# Substitutions in a minibinder against Prp

The target is the ribosomal processing cysteine protease Prp from Lachnospiraceae.

Target sequence: MIRVTVTKHHGTYTQLVCDGHAGFAEYGSDIVCAACSMLILNTINGLDAITHTKMDVQSEESGHIEVTFREELNDREMVLLDAMILGLTQVRKEYGNSYLKFYIKEV

Starting binder sequence: GLEELIREVEELAAEVERRGLDPVLVKIGEIAASAARKLAENASPDQREVLEYYMENMKKILEEALQ

Here is the predicted structure of the unmutated complex.
């Protein structure tokens, strides 16, 4: 099971944490794991290349991804994260909560 | 424009699927296009520009898979 937690403060995202394995399929063909990782990493790449976002990224071979945004996100950055969240929501709807649990926390 | 890029990504994802290629790329293309369509409904011009660049990158990924 993959757990994705997105943290918000005063209406903008401040942190993203992704951890775990979906267990949808054995042996390197886990489409749920692959889809989630690609959505998150493509979004991080966009934030880096397009909006040059001030963020700290930790990515481990275990599949743990942690992103902390150092400054308040602007409207351009927010739309990239909203696209990622809509994508992860669709993965959850299609495969169910047993493979992906997705949380948005307000702090 | 953004709507044309979205349609191109959808078509490329469908072609990847028809060839029996990487199913992750099919899923990602479909999901990205669907998210972009929803966000485009109320996107400002600046947000549309960012979404266009995002969809251009997805298009390149899918095109590379078809080569």
């Amino acid at each position: 099971m993959i757990r994705v937690t997105v943290t918000k403060h005063h209406g903008t995202y401040t942190q993203l944490v992704c951890d775990g394995h979906a267990g949808f399929a054995e042996y390197g063909s886990d489409i749920v794991c692959a889809a989630c990782s690609m959505l998150i990493l493509n979004t991080i790449n966009g934030l880096d290349a397009i909006t040059h976002t001030k963020m700290d990224v930790q990515s481990e071979e275990s599949g743990h991804i942690e992103v902390t945004f150092r400054e308040e996100l602007n409207d351009r950055e927010m739309v990239l994260l909203d696209a990622m969240i809509l994508g992860l929501t669709q993965v959850r709807k299609e495969y169910g909560n047993s493979y992906l649990k997705f949380y948005i926390k307000e702090v | 424009g953004l709507e044309e890029l979205i349609r191109e990504v959808e078509e490329l994802a469908a072609e990847v699927e028809r060839r029996g290629l990487d199913p992750v790329l099919v899923k990602i293309g479909e999901i990205a296009a669907s998210a972009a369509r929803k966000l485009a409904e109320n996107a400002s011009p600046d947000q549309r520009e960012v979404l266009e660049y995002y969809m251009e990158n997805m298009k390149k990924i899918l095109e590379e898979a078809l080569q």

All structures and effects described here are computed predictions, plausible but unverified by experiment.

## Trial 1: V24G+I61V

The thing to know about V24G+I61V is that it is predicted to strengthen the interaction. In binder helix 2, Val24 rests against target Ile31 and Ala34, whereas glycine only grazes Ile31. In helix 3, position 61 trades a faint contact with target Asn42 for one with Met38. Binder Ile28 also loses target Leu39, so the contacts do not explain the gain. This variant becomes the parent sequence, the running best on which trials are built and judged.

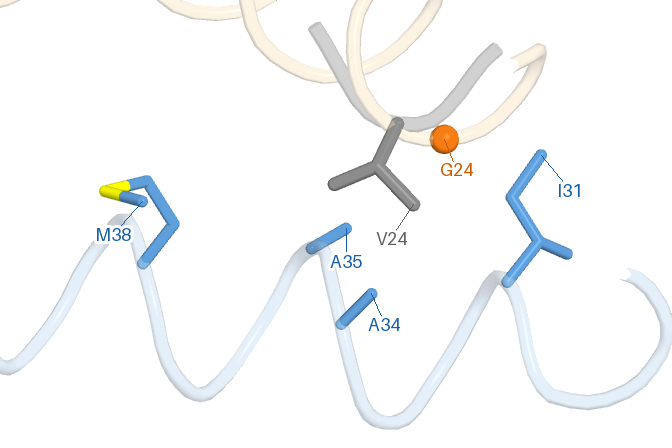
V24G beside target Ile31, Ala34, Ala35 and Met38, with the old side chain gray, the new residue orange and target residues blue. The close-ups each come from a single predicted structure, whose polar contacts are dashed; some don't hold up in repeat predictions, and the text doesn't count them.

## Trial 2: A35G+L39A

Note on A35G+L39A: predicted binding goes up. Binder Ala35 sits against target Ala83 and Leu86, which glycine merely skims, and Ala39 keeps only Ala83 of Leu39's contacts with target Val79, Asp82, Ala83 and Leu86.

Elsewhere, binder Pro23 meets target Ile31, binder Ile31 reaches target Val91, and binder Lys27 hydrogen-bonds to target Tyr95, although binder Tyr54 loses target Asn42 and Ala83. Smaller residues may let helix 2 settle closer. Both substitutions carry forward.

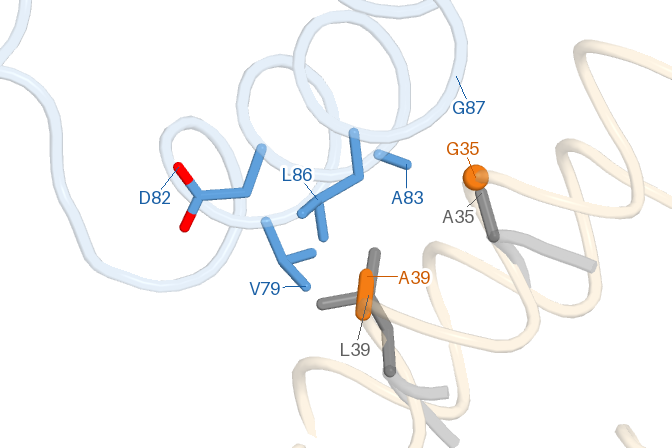
A35G+L39A with target Val79, Asp82, Ala83, Leu86 and Gly87.

## Trial 3: V50T

With V50T, the binder may well bind more avidly, according to the model. Threonine keeps valine's contacts with target Arg76, Val79 and Leu80 but not Ile50, and binder Tyr54 loses a hydrogen bond to target Thr43. A similarly shaped side chain with a hydroxyl may better suit a site bordered by arginine. Thr50 joins the parent sequence.

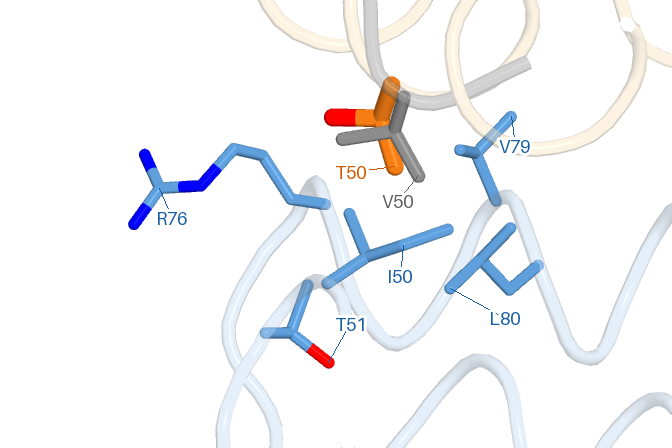
V50T among target Ile50, Arg76, Val79 and Leu80.

## Trial 4: A32K

This trial tests A32K; binding drops sharply, per the model. Binder Ala32 hardly reaches target Leu39. Lysine presses against it, and binder Lys38 loses its hydrogen bond to target Gln90. A long, charged side chain probably fits poorly against this hydrophobic spot. Ala32 stays.

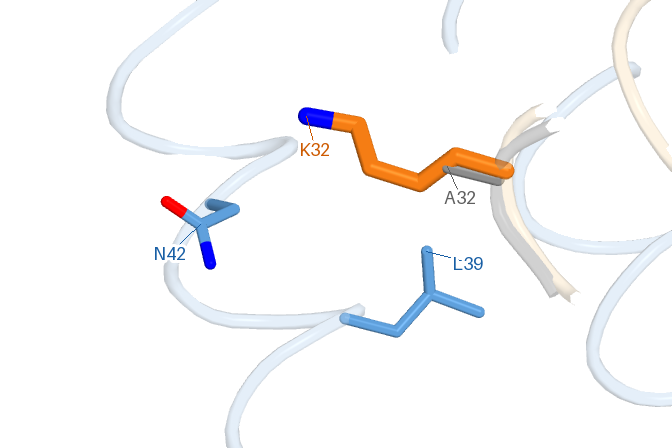
A32K near target Leu39 and Asn42.

## Trial 5: Y53L

Predicted affinity for Y53L is improved. Tyrosine and leucine both lie against target Ile50, so the contacts show no clear cause. A compact aliphatic side chain may simply match the isoleucine better. Leu53 is kept in helix 3.

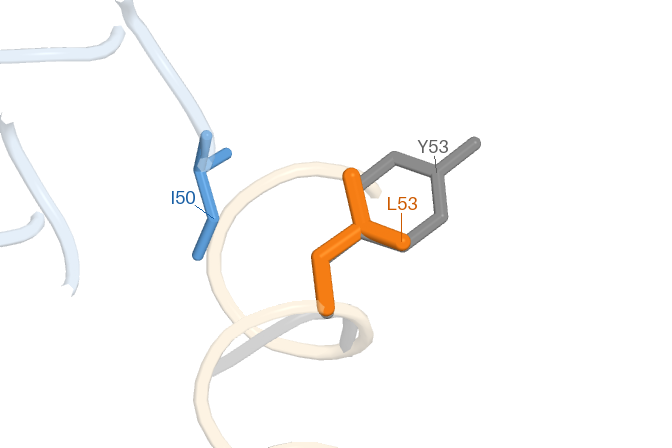
Y53L next to target Ile50.

## Trial 6: D46E

D46E leaves the modelled interaction essentially alone. Binder Asp46 just brushes target Arg76, while the longer glutamate lies against it with the same charge. The added contact seems to matter little, and the parent sequence keeps Asp46.

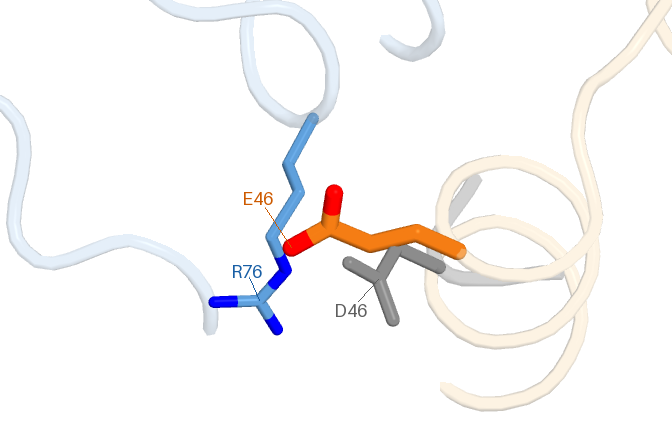
D46E next to target Arg76.

## Trial 7: K27I+K38V

Note on K27I+K38V: computed binding goes down. Binder Ile27 retains target Ala35 and adds target Ile31, and binder Val38 still meets target Leu86. Neither can make the lysines' hydrogen bonds to target Tyr95 and Gln90, a likely cost that cannot be apportioned between them. Both lysines stay.

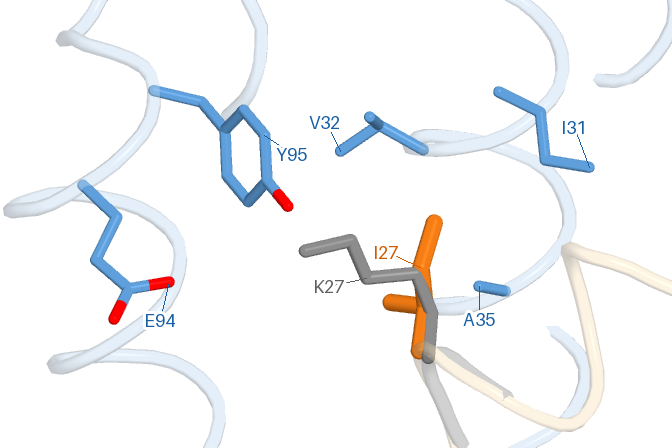
K27I with target Ile31, Ala35, Glu94 and Tyr95.

## Trial 8: Q47M+T50V

With Q47M+T50V, the binder is expected to bind far less avidly. In the parent sequence, Gln47 hydrogen-bonds to the backbone of target Asp75 and touches Val79, while Thr50 nestles among target Arg76, Val79 and Leu80. The variant cannot be placed reliably, so its contacts are unknown. Earlier designs tolerate Val50, which casts suspicion on Q47M without isolating it. Neither is kept.

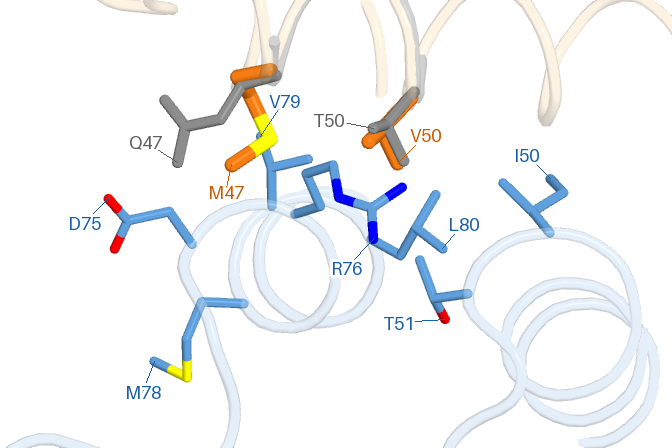
Q47M+T50V laid onto the parent sequence's pose, with target Asp75, Arg76, Val79 and Leu80.

## Trial 9: L51M

On trying L51M, binding drops, per the model. Methionine contacts target Val79 just as leucine does, and binder Tyr54 even gains a contact with target Thr43. The contacts do not account for the loss, though methionine's flexibility could contribute. Leu51 stays.

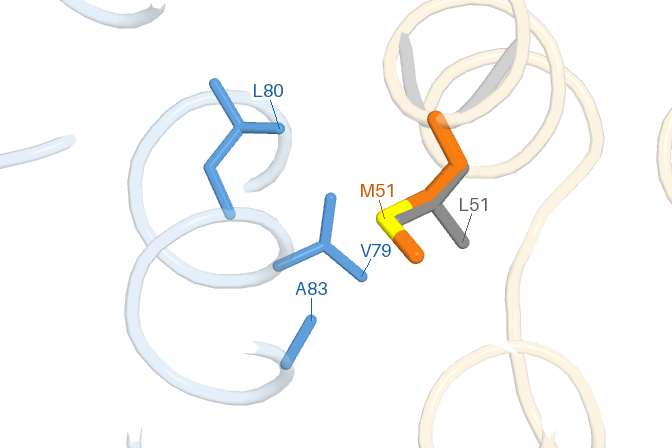
L51M near target Val79, Leu80 and Ala83.

## Trial 10: A32Q+Q47E

Predicted affinity for A32Q+Q47E is severely compromised. No dependable bound arrangement emerges. Glutamine at binder position 32 may crowd target Leu39. Glutamate at 47 lacks glutamine's hydrogen-bond donor and would bring negative charge near target Asp75. Either could be responsible, and both are dropped.

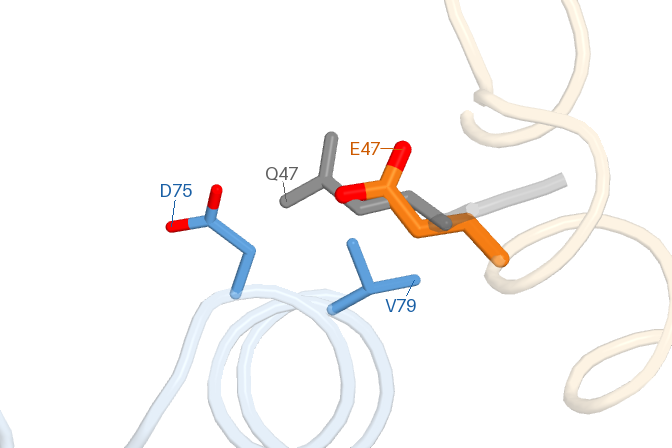
Q47E with target Asp75 and Val79.

## Trial 11: K38R

The thing to know about K38R is that it leaves the predicted interaction about the same. Arginine keeps the contact with target Leu86, gives up the hydrogen bond to Gln90 and approaches the target's like-charged Lys93. That hydrogen bond therefore appears dispensable, at least with arginine here. The parent sequence retains Lys38.

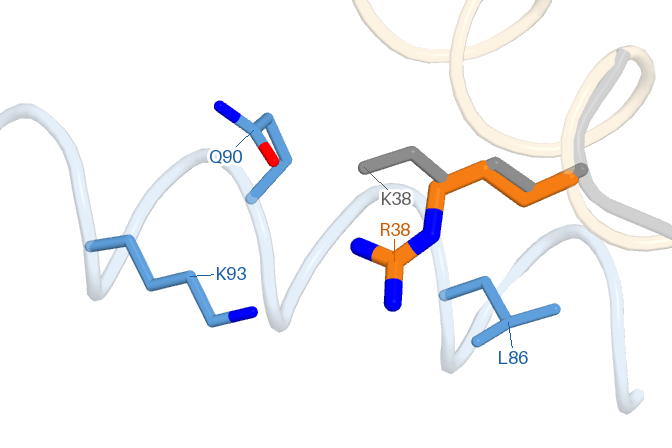
K38R with target Leu86, Gln90 and Lys93.

## Trial 12: L51I

Note on L51I: modelled binding falls steeply. Binder Leu51 leans on target Val79, whereas the isoleucine variant has no trustworthy position on the target. Branching close to the backbone may fit this helical site badly. Since methionine also fares worse, leucine's shape seems to matter beyond its hydrophobicity, and it stays.

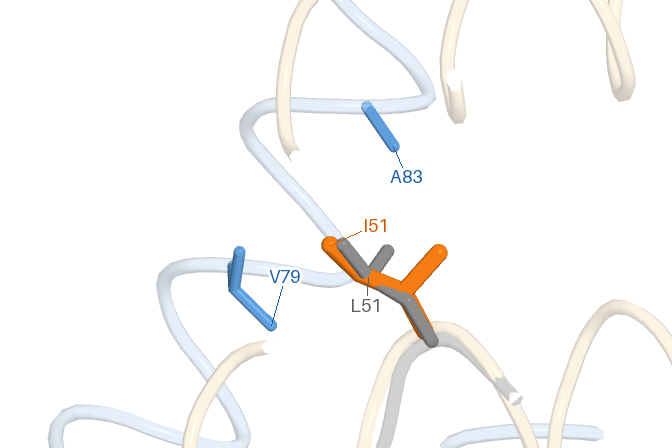
L51I laid onto the parent sequence's pose, with target Val79 and Ala83.

## Trial 13: K27Q

With K27Q, the model suggests less avid binding. Glutamine preserves lysine's contact with target Ala35 and hydrogen bond to Tyr95, but binder Pro23 loses target Ile31. Both neutral replacements tried here appear in poorer designs, so charge may matter, and Lys27 does form a salt bridge with target Glu94 in the starting design. Lysine is retained.

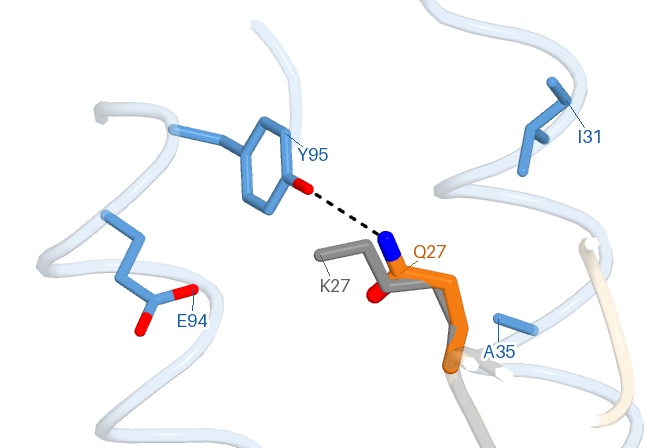
K27Q with target Ile31, Ala35, Glu94 and Tyr95.

## Trial 14: T50G

This trial tests T50G; binding drops greatly, per the model. Glycine removes the side chain lying against target Arg76, Val79 and Leu80, and the binder's placement becomes uncertain. Lost packing and a less stable helix 3 are both plausible causes. Thr50 stays.

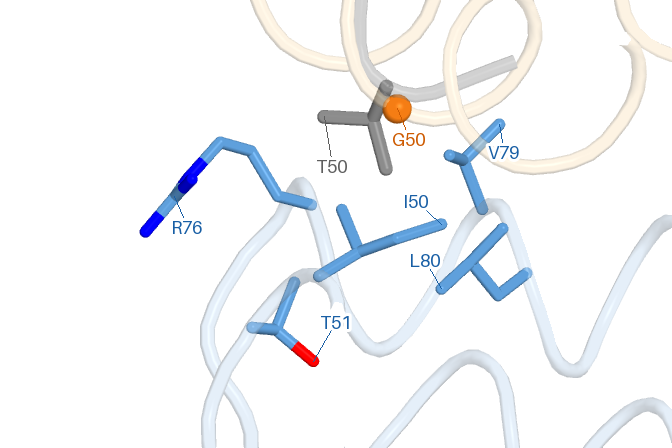
T50G laid onto the parent sequence's pose, with target Ile50, Arg76, Val79 and Leu80.

## Trial 15: G24V+Y54Q

Computed affinity for G24V+Y54Q is improved. Restored binder Val24 covers target Ile31, Ala34 and Ala35, a patch glycine scarcely reaches. Binder Gln54 keeps tyrosine's contact with target Leu80 and adds hydrogen bonds to the backbone and side chain of target Asn42, as suits an amide that can both donate and accept. Either change may help, and both enter the parent sequence.

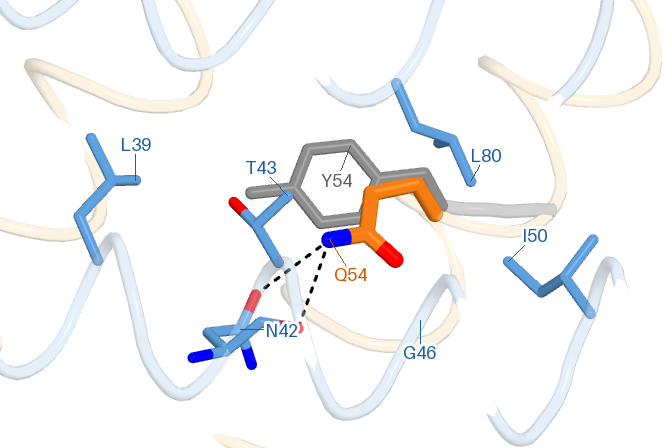
Y54Q with target Leu39, Asn42, Thr43 and Leu80.

## Trial 16: G35W

G35W greatly weakens the predicted interaction. Binder Gly35 lightly touches target Ala83, Leu86 and Gly87, and with tryptophan the model finds no convincing complex. The helices probably pass too close to admit so large a ring. Gly35 stays.

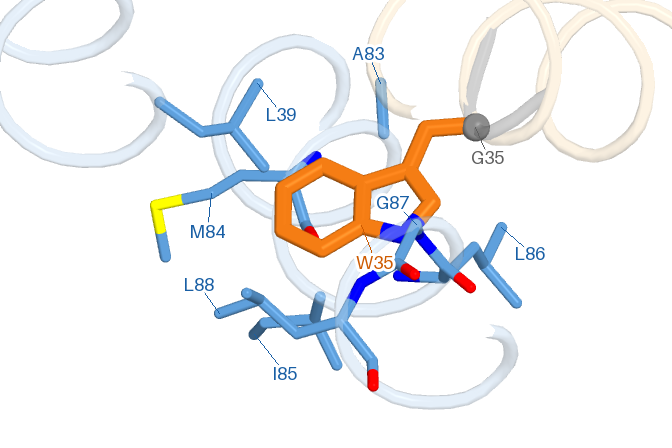
G35W laid onto the parent sequence's pose, with target Leu39, Ala83, Leu86 and Gly87.

## Trial 17: D46R+M58I

Note on D46R+M58I: expected binding stays roughly level. Binder Arg46 forms a salt bridge with target Asp75 and meets Arg76 more fully than aspartate does. Binder position 58 only grazes target Asn42 either way. The new contacts bring no evident net benefit, and neither substitution is kept.

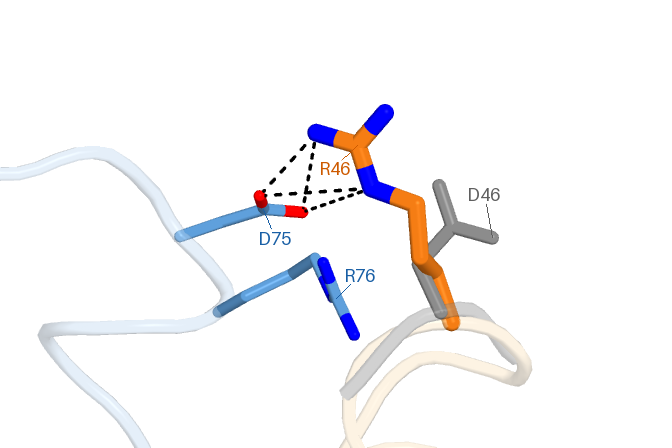
D46R with target Asp75 and Arg76.

## Final design: A35G+L39A+V50T+Y53L+Y54Q+I61V

The best design comes from trial 15. It is predicted to bind far better than the start, with a confidently modelled interface.

Final binder sequence: GLEELIREVEELAAEVERRGLDPVLVKIGEIAASGARKAAENASPDQRETLELQMENMKKVLEEALQ

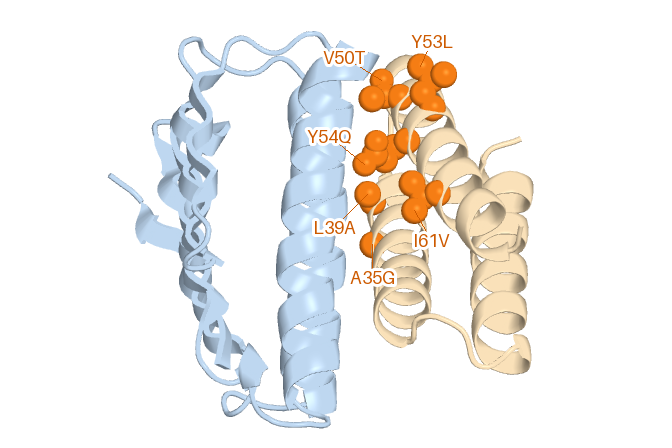
The final complex, with the target pale blue, the binder pale orange and side chains that differ from the start as orange spheres.

## What Prp wants from a binder

On binder helix 2, the predictions favor a nonpolar face of Pro23, Val24, Ile28 and Ile31 against target Ile31, Ala34, Ala35, Met38, Leu39 and Val91, although glycine is tolerated at 24. They favor small residues at binder positions 32, 35 and 39, lysine at 27 near target Tyr95, and lysine or arginine at 38 over target Leu86.

On helix 3, they favor glutamines at 47 and 54 to hydrogen-bond with target Asp75 and Asn42. Threonine suits position 50, where it hydrogen-bonds to target Arg76 in the final design, and leucines at 51 and 53 suit target Val79 and Ile50.

The predictions disfavor bulk at binder positions 32 and 35, glycine at 50, methionine or isoleucine at 51, and neutral replacements for Lys27. Replacing Gln47 also looks risky, though it is tested only in paired substitutions.